This thread is about a nanobody against the HxlR-type helix-turn-helix domain protein from Mycobacteriaceae, with residues in both chains numbered sequentially as shown.

Target sequence: MFVAGRHVRSRPVRDVCALQAVLAIISNKWVPAVFEHLSGATELSYGDLYRRINGASRKMLSATLRNLVRDGLVQRSPRTGPPPQRVYYRLTNLGRSLVDSLDGLHAWADSHVHVIEAARQPRAD

Starting nanobody: QVQLVESGGGVVQPGRSLRLSCAASGSLGDSFTVGWYRQAPGKQRELVASIEVEEDITNYADSVKGRFTISRDNSKNTMYLQMNSLKPEDTAVYYCYAEREIEDDDDEPDLYGYWGQGTQVTVSS

Modelled complex:
Amino acid sequence: MFVAGRHVRSRPVRDVCALQAVLAIISNKWVPAVFEHLSGATELSYGDLYRRINGASRKMLSATLRNLVRDGLVQRSPRTGPPPQRVYYRLTNLGRSLVDSLDGLHAWADSHVHVIEAARQPRAD
Amino acid sequence: QVQLVESGGGVVQPGRSLRLSCAASGSLGDSFTVGWYRQAPGKQRELVASIEVEEDITNYADSVKGRFTISRDNSKNTMYLQMNSLKPEDTAVYYCYAEREIEDDDDEPDLYGYWGQGTQVTVSS
């Protein structure tokens, strides 16, 4: 261990394949918006989500929801009562735990994105 | 409004096969998800098999994988459930289900779920 160096070898090496799989899910442009709106409600209909998520086409929203349902992060709740019945979506327990885990990243981004943006700007001496 | 009519249920011995059909009064091609659910006495209605229509992706409950096959015929607005190697635990009322998006420029586009009346499947020796 070098006195002037960092304690690099004390940090465990982590499997990045699992992290990369999760990052692929949230890298979809519409997933953060779906999570935001579902976090603020018990459940929302498809139309509620469509009206709240600016700029998403119906095709984009439906594909986003389908993938989140397939991944177990969102659940659909078809109703069995008298027709017509809307289809509702909600976060699963797994989906809520992922949203909660992302809160730290969100806070970091809010605090530091301006530093990243400033570093991208050309500097005048 | 979409009407769904199931047929093909009946009483069969274990190990035999049945084919369920579901005729729709509207286009299944406009649906997000079509499929079959079942409900045994005293239990909640559970997904058996589904098709995500736009991407033509099938899903199956673990309890039926390898034994049941869902398919559809777009030209006839009909979907099918081929049930092979039936077991007593498959005994239930089977319901056809479809989700249909309102596609015109109405004020409030949404996704609606529609159910058939159900057809009884009984597997007993």

Every structure and every outcome below is a structure prediction model's opinion of the interface, not something measured at the bench.

The first variant was E103W + E108W + Y112Q, all in the binder's CDR3. In the starting design, Glu103 only grazed the target's Arg58, Glu108 lay against Arg51, and Tyr112 covered Pro84, Gln85 and Arg86. Swapped into the running best, the E103W + E108W + Y112Q change was predicted to impair binding to the target severely. The model could not place the new side chains with any confidence, so there are no new contacts to read. Two acidic residues near target arginines were lost along with an aromatic ring, which may have hurt, but the three mutations can't be separated.

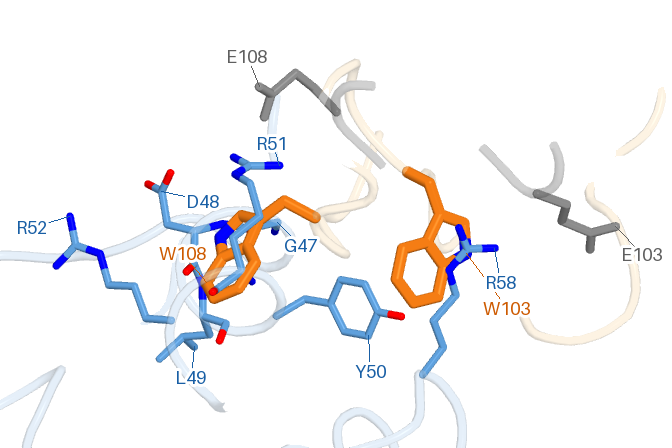
Close-up of E103W and E108W laid onto the earlier design's pose, with the old side chains in gray, the new ones in orange and target residues including Tyr50, Arg51 and Arg58 in blue. Only one of the repeated predictions is pictured each time, with dashes for its possible hydrogen bonds; the text goes by what most predictions agree on, which may be fewer bonds.

Next came G113A, near the end of CDR3. Gly113 made a backbone-to-backbone hydrogen bond with the target's Gln85. Our model estimated that G113A boosted binding, by a plain margin, and it became the running best. Ala113 kept that hydrogen bond. Elsewhere, the binder's Tyr97 gained a hydrogen bond to Arg76, while Glu54 lost its packing on Lys59. The small methyl group was evidently tolerated in the model, though these contacts don't fully explain the gain.

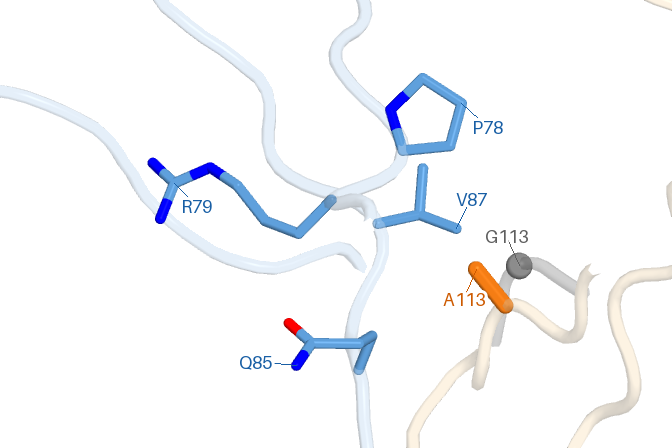
Close-up of G113A, with target residues Pro78, Arg79, Gln85 and Val87 drawn.

The third variant was F32Y + E108P + D110T. Phe32 in CDR1 rested on the target's Ser62. In CDR3, Glu108 formed a salt bridge with Arg51, and Asp110 was busier still: hydrogen bonds to Ser45 and to the backbone of Gly47, a salt bridge with Arg86, and packing on Gly47 and Arg86. In terms of predicted binding, F32Y + E108P + D110T was a large step backward from the running best. No reliable pose came out. Two negative charges facing arginines had gone, a likely part of the problem, but the trio doesn't show how much each mutation cost.

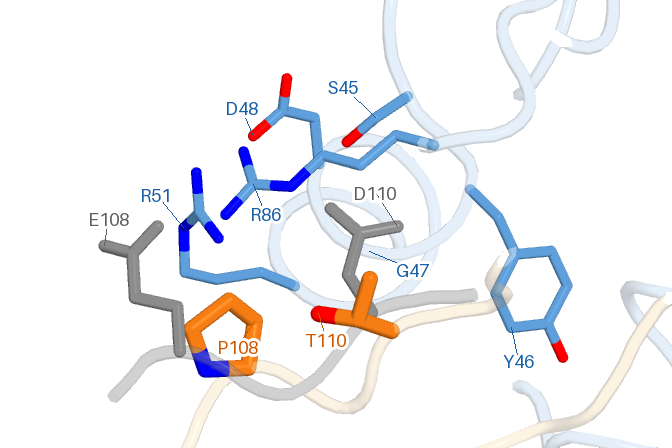
Close-up of E108P and D110T, with target residues including Ser45, Gly47, Arg51 and Arg86 drawn.

D106E was a lone mutation in CDR3, at a position with no lasting contact to the target. D106E in the binder was expected to leave affinity for the target about intact, so the running best stayed as it was. Glu106 found no steady partner either. Charge was conserved at a spot that seems to sit outside the working interface, so a flat result is unsurprising.

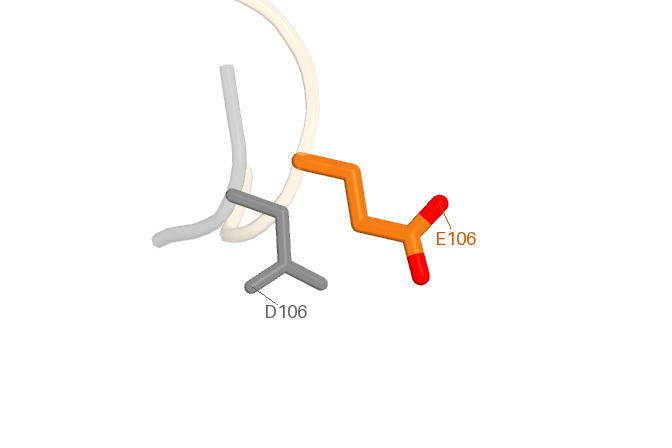
Close-up of D106E, where no target residue is close enough to be drawn.

L111A changed a CDR3 leucine that nestled against the target's Tyr46 and Val87 and also shared a backbone-to-backbone hydrogen bond with Val87. Curator note: with L111A in place, the binder plausibly bound the target far worse, according to the prediction. The model no longer settled on a trustworthy pose. Alanine offers much less greasy surface than leucine, so weaker hydrophobic contact with Tyr46 and Val87 is the probable reason.

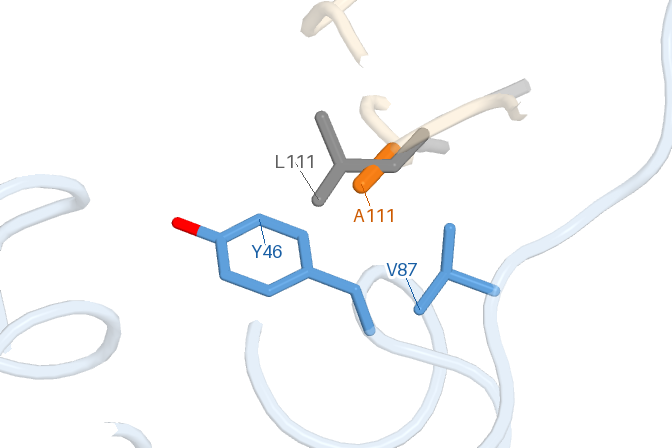
Close-up of L111A, with target residues Tyr46 and Val87 drawn.

Then came E55A + Y97V + L111Y. Glu55 in CDR2 had a salt bridge with the target's Lys59. Tyr97 in CDR3 hydrogen-bonded to Arg76 and packed on Pro78, and Leu111 held Tyr46 and Val87 as before. Swapped into the running best, the E55A + Y97V + L111Y change was predicted to impair binding to the target badly. Again the interface could not be modelled confidently. A charge and a hydroxyl were removed while a larger ring went in at 111, so several causes are possible and none is isolated.

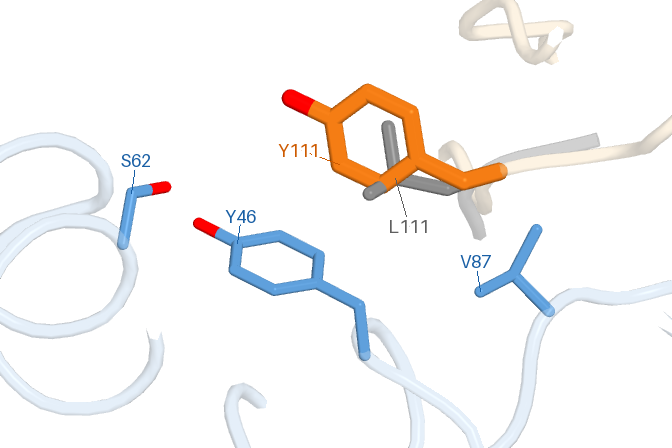
Close-up of L111Y from this variant, with target residues Tyr46, Ser62 and Val87 drawn.

E108D tested the CDR3 glutamate paired with the target's Arg51, keeping its charge but shortening the side chain. Our model estimated that E108D diminished binding, by a plain rather than a drastic margin. Asp108 made only fleeting contact with Arg51, although the binder's Ala113 picked up packing on Pro78. The shorter acid probably holds this arginine less dependably.

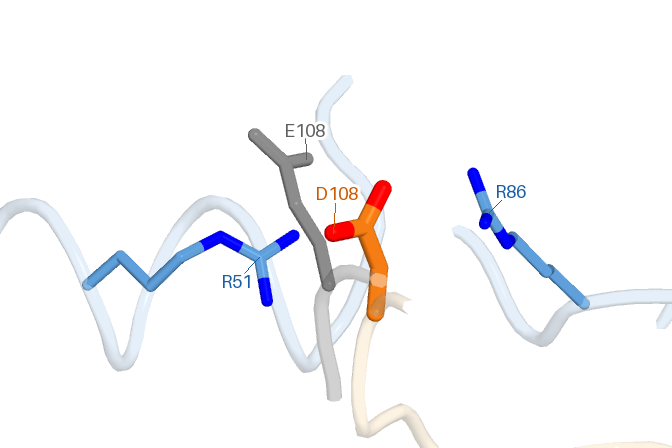
Close-up of E108D, with target residues Arg51 and Arg86 drawn.

Another triple was E54Q + E99I + A113H. Glu54 in CDR2 was only brushing Lys59. Glu99 in CDR3 formed a salt bridge with Arg76 and packed on Val87, and Ala113 kept its backbone bond with Gln85. In terms of predicted binding, E54Q + E99I + A113H was a steep step backward from the running best. The new residues had no dependable placement. Losing the negative charge opposite Arg76 is a reasonable suspect, but the bulkier histidine could be one too.

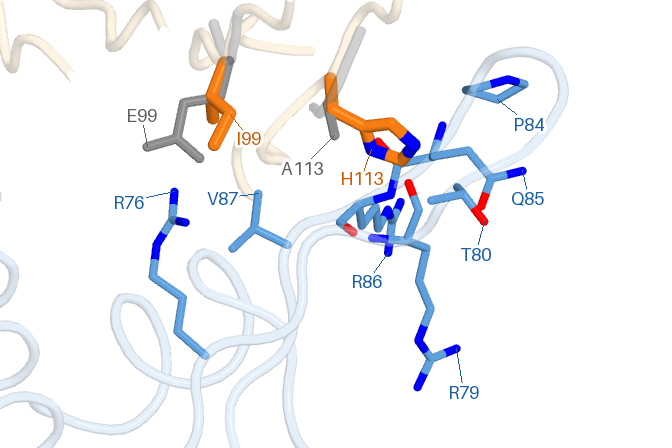
Close-up of E99I and A113H laid onto the earlier design's pose, with target residues including Arg76, Gln85 and Val87 drawn.

E52D + E99A + E108D touched three acids at once. Glu52 in CDR2 packed on and salt-bridged Arg66, Glu99 paired with Arg76 and packed on Val87, and Glu108 paired with Arg51. E52D + E99A + E108D in the binder was expected to lower affinity for the target greatly. The predicted pose was too uncertain to interpret. One acid had been removed and two shortened against a strongly basic surface, which fits a loss. E108D had looked harmful alone, but its share here is unknown.

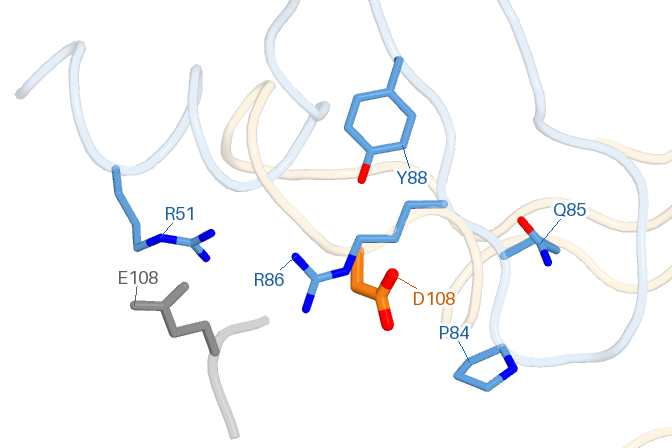
Close-up of E108D from this variant laid onto the earlier design's pose, with target residues including Arg51, Gln85 and Arg86 drawn.

F32M + E99I + D110M put greasy side chains in place of Phe32, which sat on Ser62, Glu99, which paired with Arg76, and Asp110, with its links to Ser45, Gly47 and Arg86. Curator note: with F32M + E99I + D110M in place, the binder plausibly bound the target much worse, in the model's view. Met110 retained only packing on Arg86, and Ile99 lay on Arg76 and Val87 without a salt bridge. Glu52 switched its salt bridge from Arg66 to Arg76. Uncharged side chains cannot replace those ionic contacts, which probably contributed.

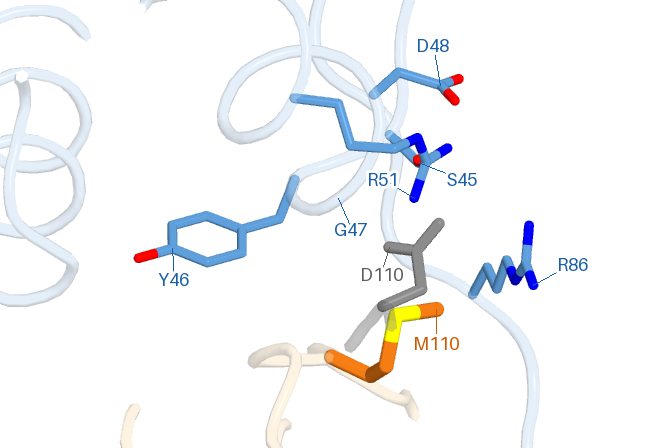
Close-up of D110M, with target residues including Ser45, Gly47, Arg51 and Arg86 drawn.

F32L + T33D + Y112N paired two CDR1 mutations with one in CDR3. Phe32 packed on Ser62, Thr33 hardly met Arg76, and Tyr112 packed on Pro84 and Arg86 with a hydrogen bond to Arg86. Swapped into the running best, the F32L + T33D + Y112N change was predicted to impair binding to the target heavily. Asp33 did gain salt bridges with Arg66 and Arg76, but the pose shifted and Glu108 lost its own with Arg51. Asn112 kept the hydrogen bond but not the packing. The new charge pairs evidently didn't compensate, perhaps because two aromatic rings were gone.

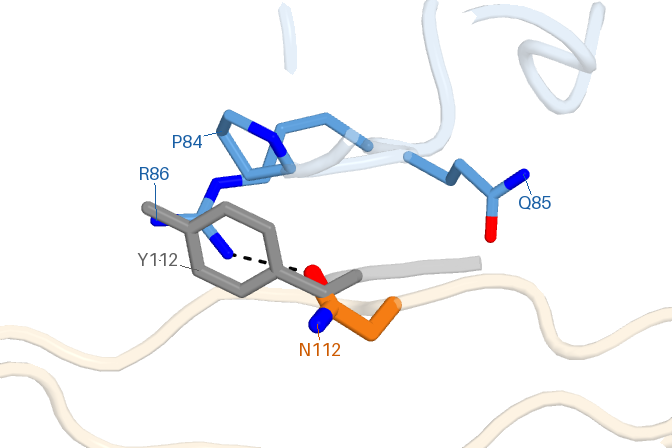
Close-up of Y112N, with target residues Pro84, Gln85 and Arg86 drawn.

L111Y was then tried alone, at the leucine seated on Tyr46 and Val87. Our model estimated that L111Y diminished binding by a large margin. Oddly, Tyr111 kept the packing on both residues and the backbone bond with Val87. The losses were elsewhere: Phe32 left Ser62, Glu52 no longer packed on Arg66, and Glu101 no longer packed on Arg58. The bulkier tyrosine may disturb its surroundings, but the contacts don't settle it.

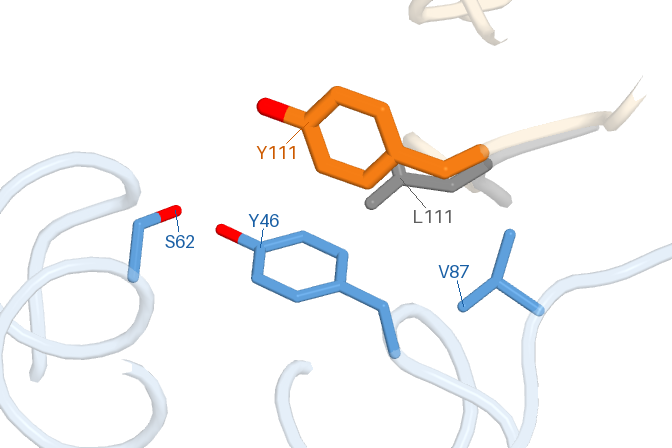
Close-up of L111Y, with target residues Tyr46, Ser62 and Val87 drawn.

I57V + Y97F + D110E looked conservative. Ile57 in CDR2 had no steady contact, Tyr97 hydrogen-bonded to Arg76 and packed on Pro78, and Asp110 had its usual links to Ser45, Gly47 and Arg86. In terms of predicted binding, I57V + Y97F + D110E was a major step backward from the running best. Glu110 kept its hydrogen bonds and salt bridge but no longer packed on Gly47. Phe97 lost steady contact altogether. Phenylalanine lacks the hydroxyl that tyrosine could offer Arg76, one plausible factor among three mutations.

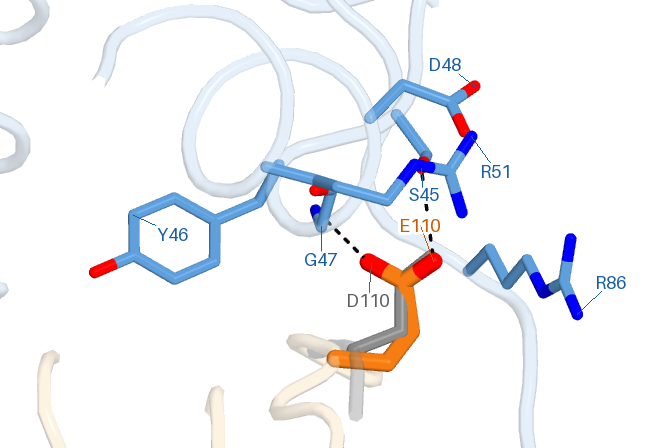
Close-up of D110E, with target residues including Ser45, Gly47, Arg51 and Arg86 drawn.

I57F + E101Y + P109V came next. Ile57 was still without a partner, Glu101 in CDR3 packed on and salt-bridged Arg58, and Pro109 gave a backbone hydrogen bond to Arg51. I57F + E101Y + P109V in the binder was expected to raise affinity for the target, by a plain margin, and this became the running best. Phe57 now packed on Arg66, Tyr101 reached both Tyr46 and Arg58, and Val109 preserved the backbone bond. Phe32 lost Ser62. Added aromatic surface may have outweighed the lost salt bridge, though the trio leaves credit undivided.

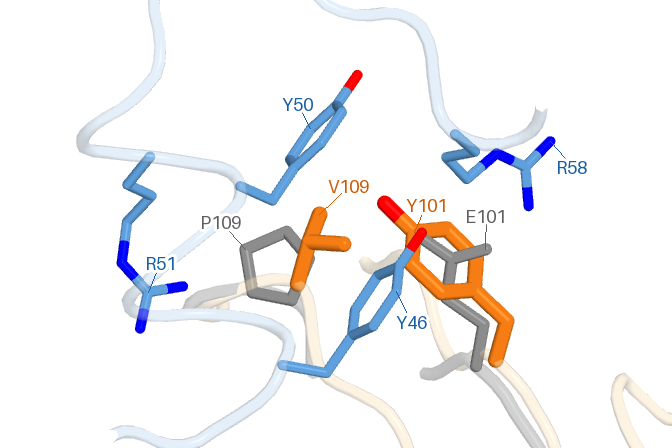
Close-up of E101Y and P109V, with target residues Tyr46, Tyr50, Arg51 and Arg58 drawn.

E99L isolated the CDR3 glutamate paired with Arg76. Curator note: with E99L in place, the binder plausibly bound the target far worse, as predicted. Leu99 still packed on Arg76, and Glu52 formed a salt bridge with that arginine, yet Phe32 lost Tyr46 and Tyr37 lost its hydrogen bond to Arg76. Leucine carries no charge to satisfy the arginine, the likeliest reason.

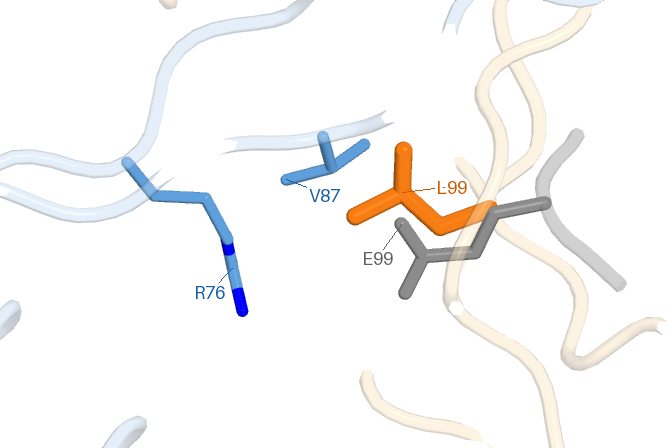
Close-up of E99L, with target residues Arg76 and Val87 drawn.

F32L + D106E + L111A involved Phe32, now packed on Tyr46, the contact-free Asp106, and Leu111 on Tyr46 and Val87. Swapped into the running best, the F32L + D106E + L111A change was predicted to impair binding to the target, plainly but not drastically. Ala111 kept its listed contacts, while Leu32 merely skimmed Ser62. Less hydrophobic and aromatic surface around Tyr46 would fit the loss.

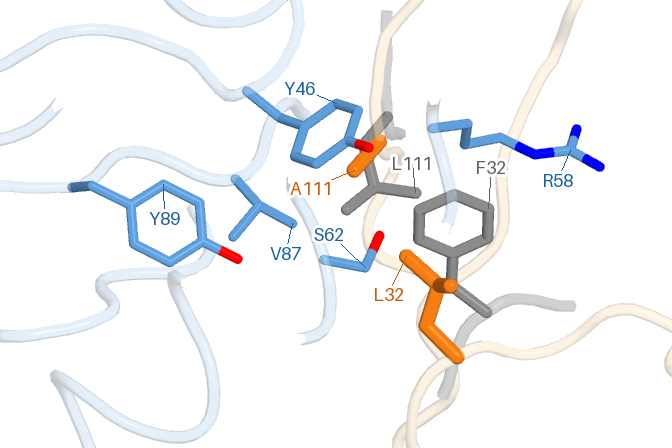
Close-up of F32L and L111A, with target residues including Tyr46, Ser62 and Val87 drawn.

F32L + E108D + L111G changed Phe32 on Tyr46, Glu108 paired with Arg51, and Leu111 on Tyr46 and Val87. Our model estimated that F32L + E108D + L111G diminished binding severely. Asp108 held its salt bridge this time, but Leu32 had no steady contact and Gly111 kept only the backbone bond with Val87. Glycine has no side chain to bury, so lost hydrophobic contact probably mattered.

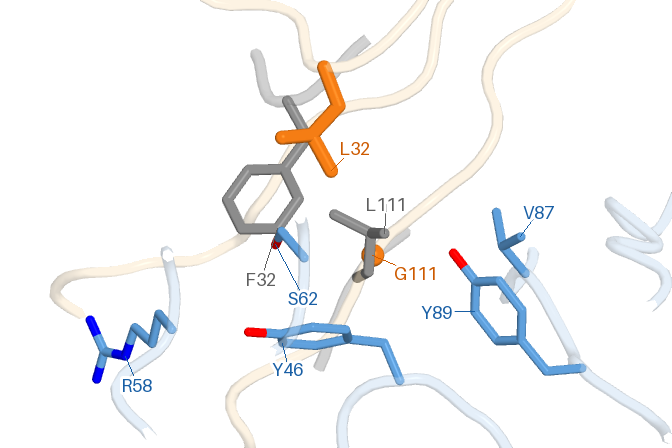
Close-up of F32L and L111G, with target residues including Tyr46, Ser62 and Val87 drawn.

Y101D + D110Y + L111Y altered three CDR3 contacts: Tyr101 on Tyr46 and Arg58, Asp110 with Ser45, Gly47 and Arg86, and Leu111 on Tyr46 and Val87. In terms of predicted binding, Y101D + D110Y + L111Y was a very large step backward from the running best. The binder adopted a different pose, with Asp101 bridging to Arg76, Tyr110 on Gln85 and Arg86, and Tyr111 on Arg79 and Pro83. Removing the acid at 110 may have helped unseat the loop, but the mutations weren't separated.

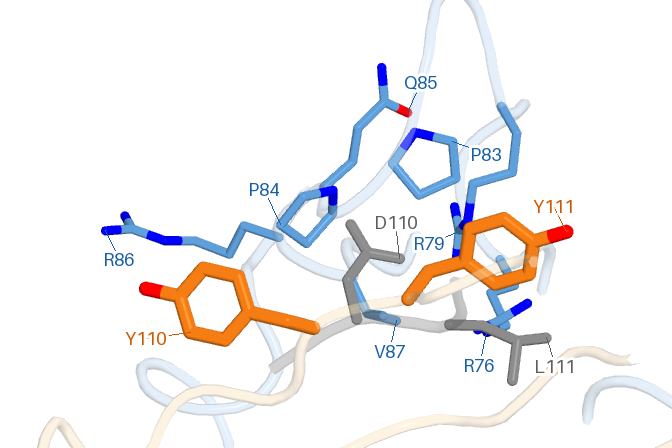
Close-up of D110Y and L111Y with the old binder laid onto the new pose, and target residues including Arg76, Pro83, Arg86 and Val87 drawn.

The overall best was therefore the variant carrying G113A + I57F + E101Y + P109V, predicted to be far better than the start, with moderate confidence in its interface.

Final nanobody: QVQLVESGGGVVQPGRSLRLSCAASGSLGDSFTVGWYRQAPGKQRELVASIEVEEDFTNYADSVKGRFTISRDNSKNTMYLQMNSLKPEDTAVYYCYAERYIEDDDDEVDLYAYWGQGTQVTVSS

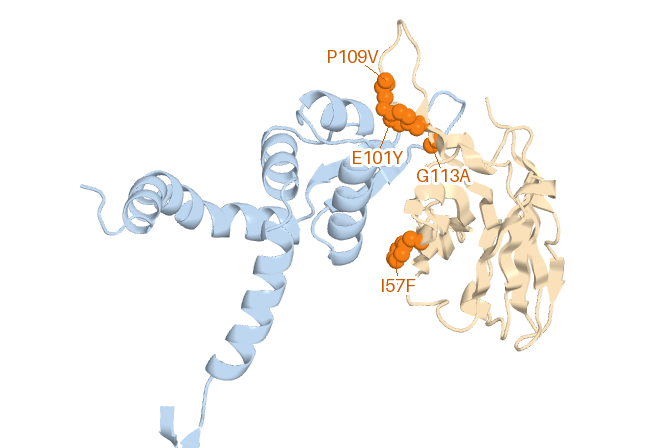
The whole final complex, with the target in pale blue, the binder in pale orange, and the side chains that differ from the start as orange spheres.

Overall, the predictions favor acids facing this target's arginines. Keep Glu99 for Arg76: leucine alone was predicted to be far worse, and alanine and isoleucine appeared only in losing combinations. Keep Glu108 for Arg51, since even aspartate looked weaker alone. Asp110 serves Ser45, Gly47 and Arg86, and every variant that replaced it lost, though always with other mutations. Glu52 likewise suits Arg66, on thinner evidence.

Position 111 wants leucine against Tyr46 and Val87: alanine and tyrosine each did badly alone. Aromatics look right at 32, 97 and 112, but those were only tested in combinations, and F32Y shows that a ring at 32 didn't rescue its variant. Phe57 and Tyr101 arrived together with Val109, so treat them as a promising set. At 113, alanine is favored over glycine, with histidine doubtful. Position 106 seems free to vary between aspartate and glutamate. Above all, avoid trading the paired acids for greasy residues, or resizing Leu111.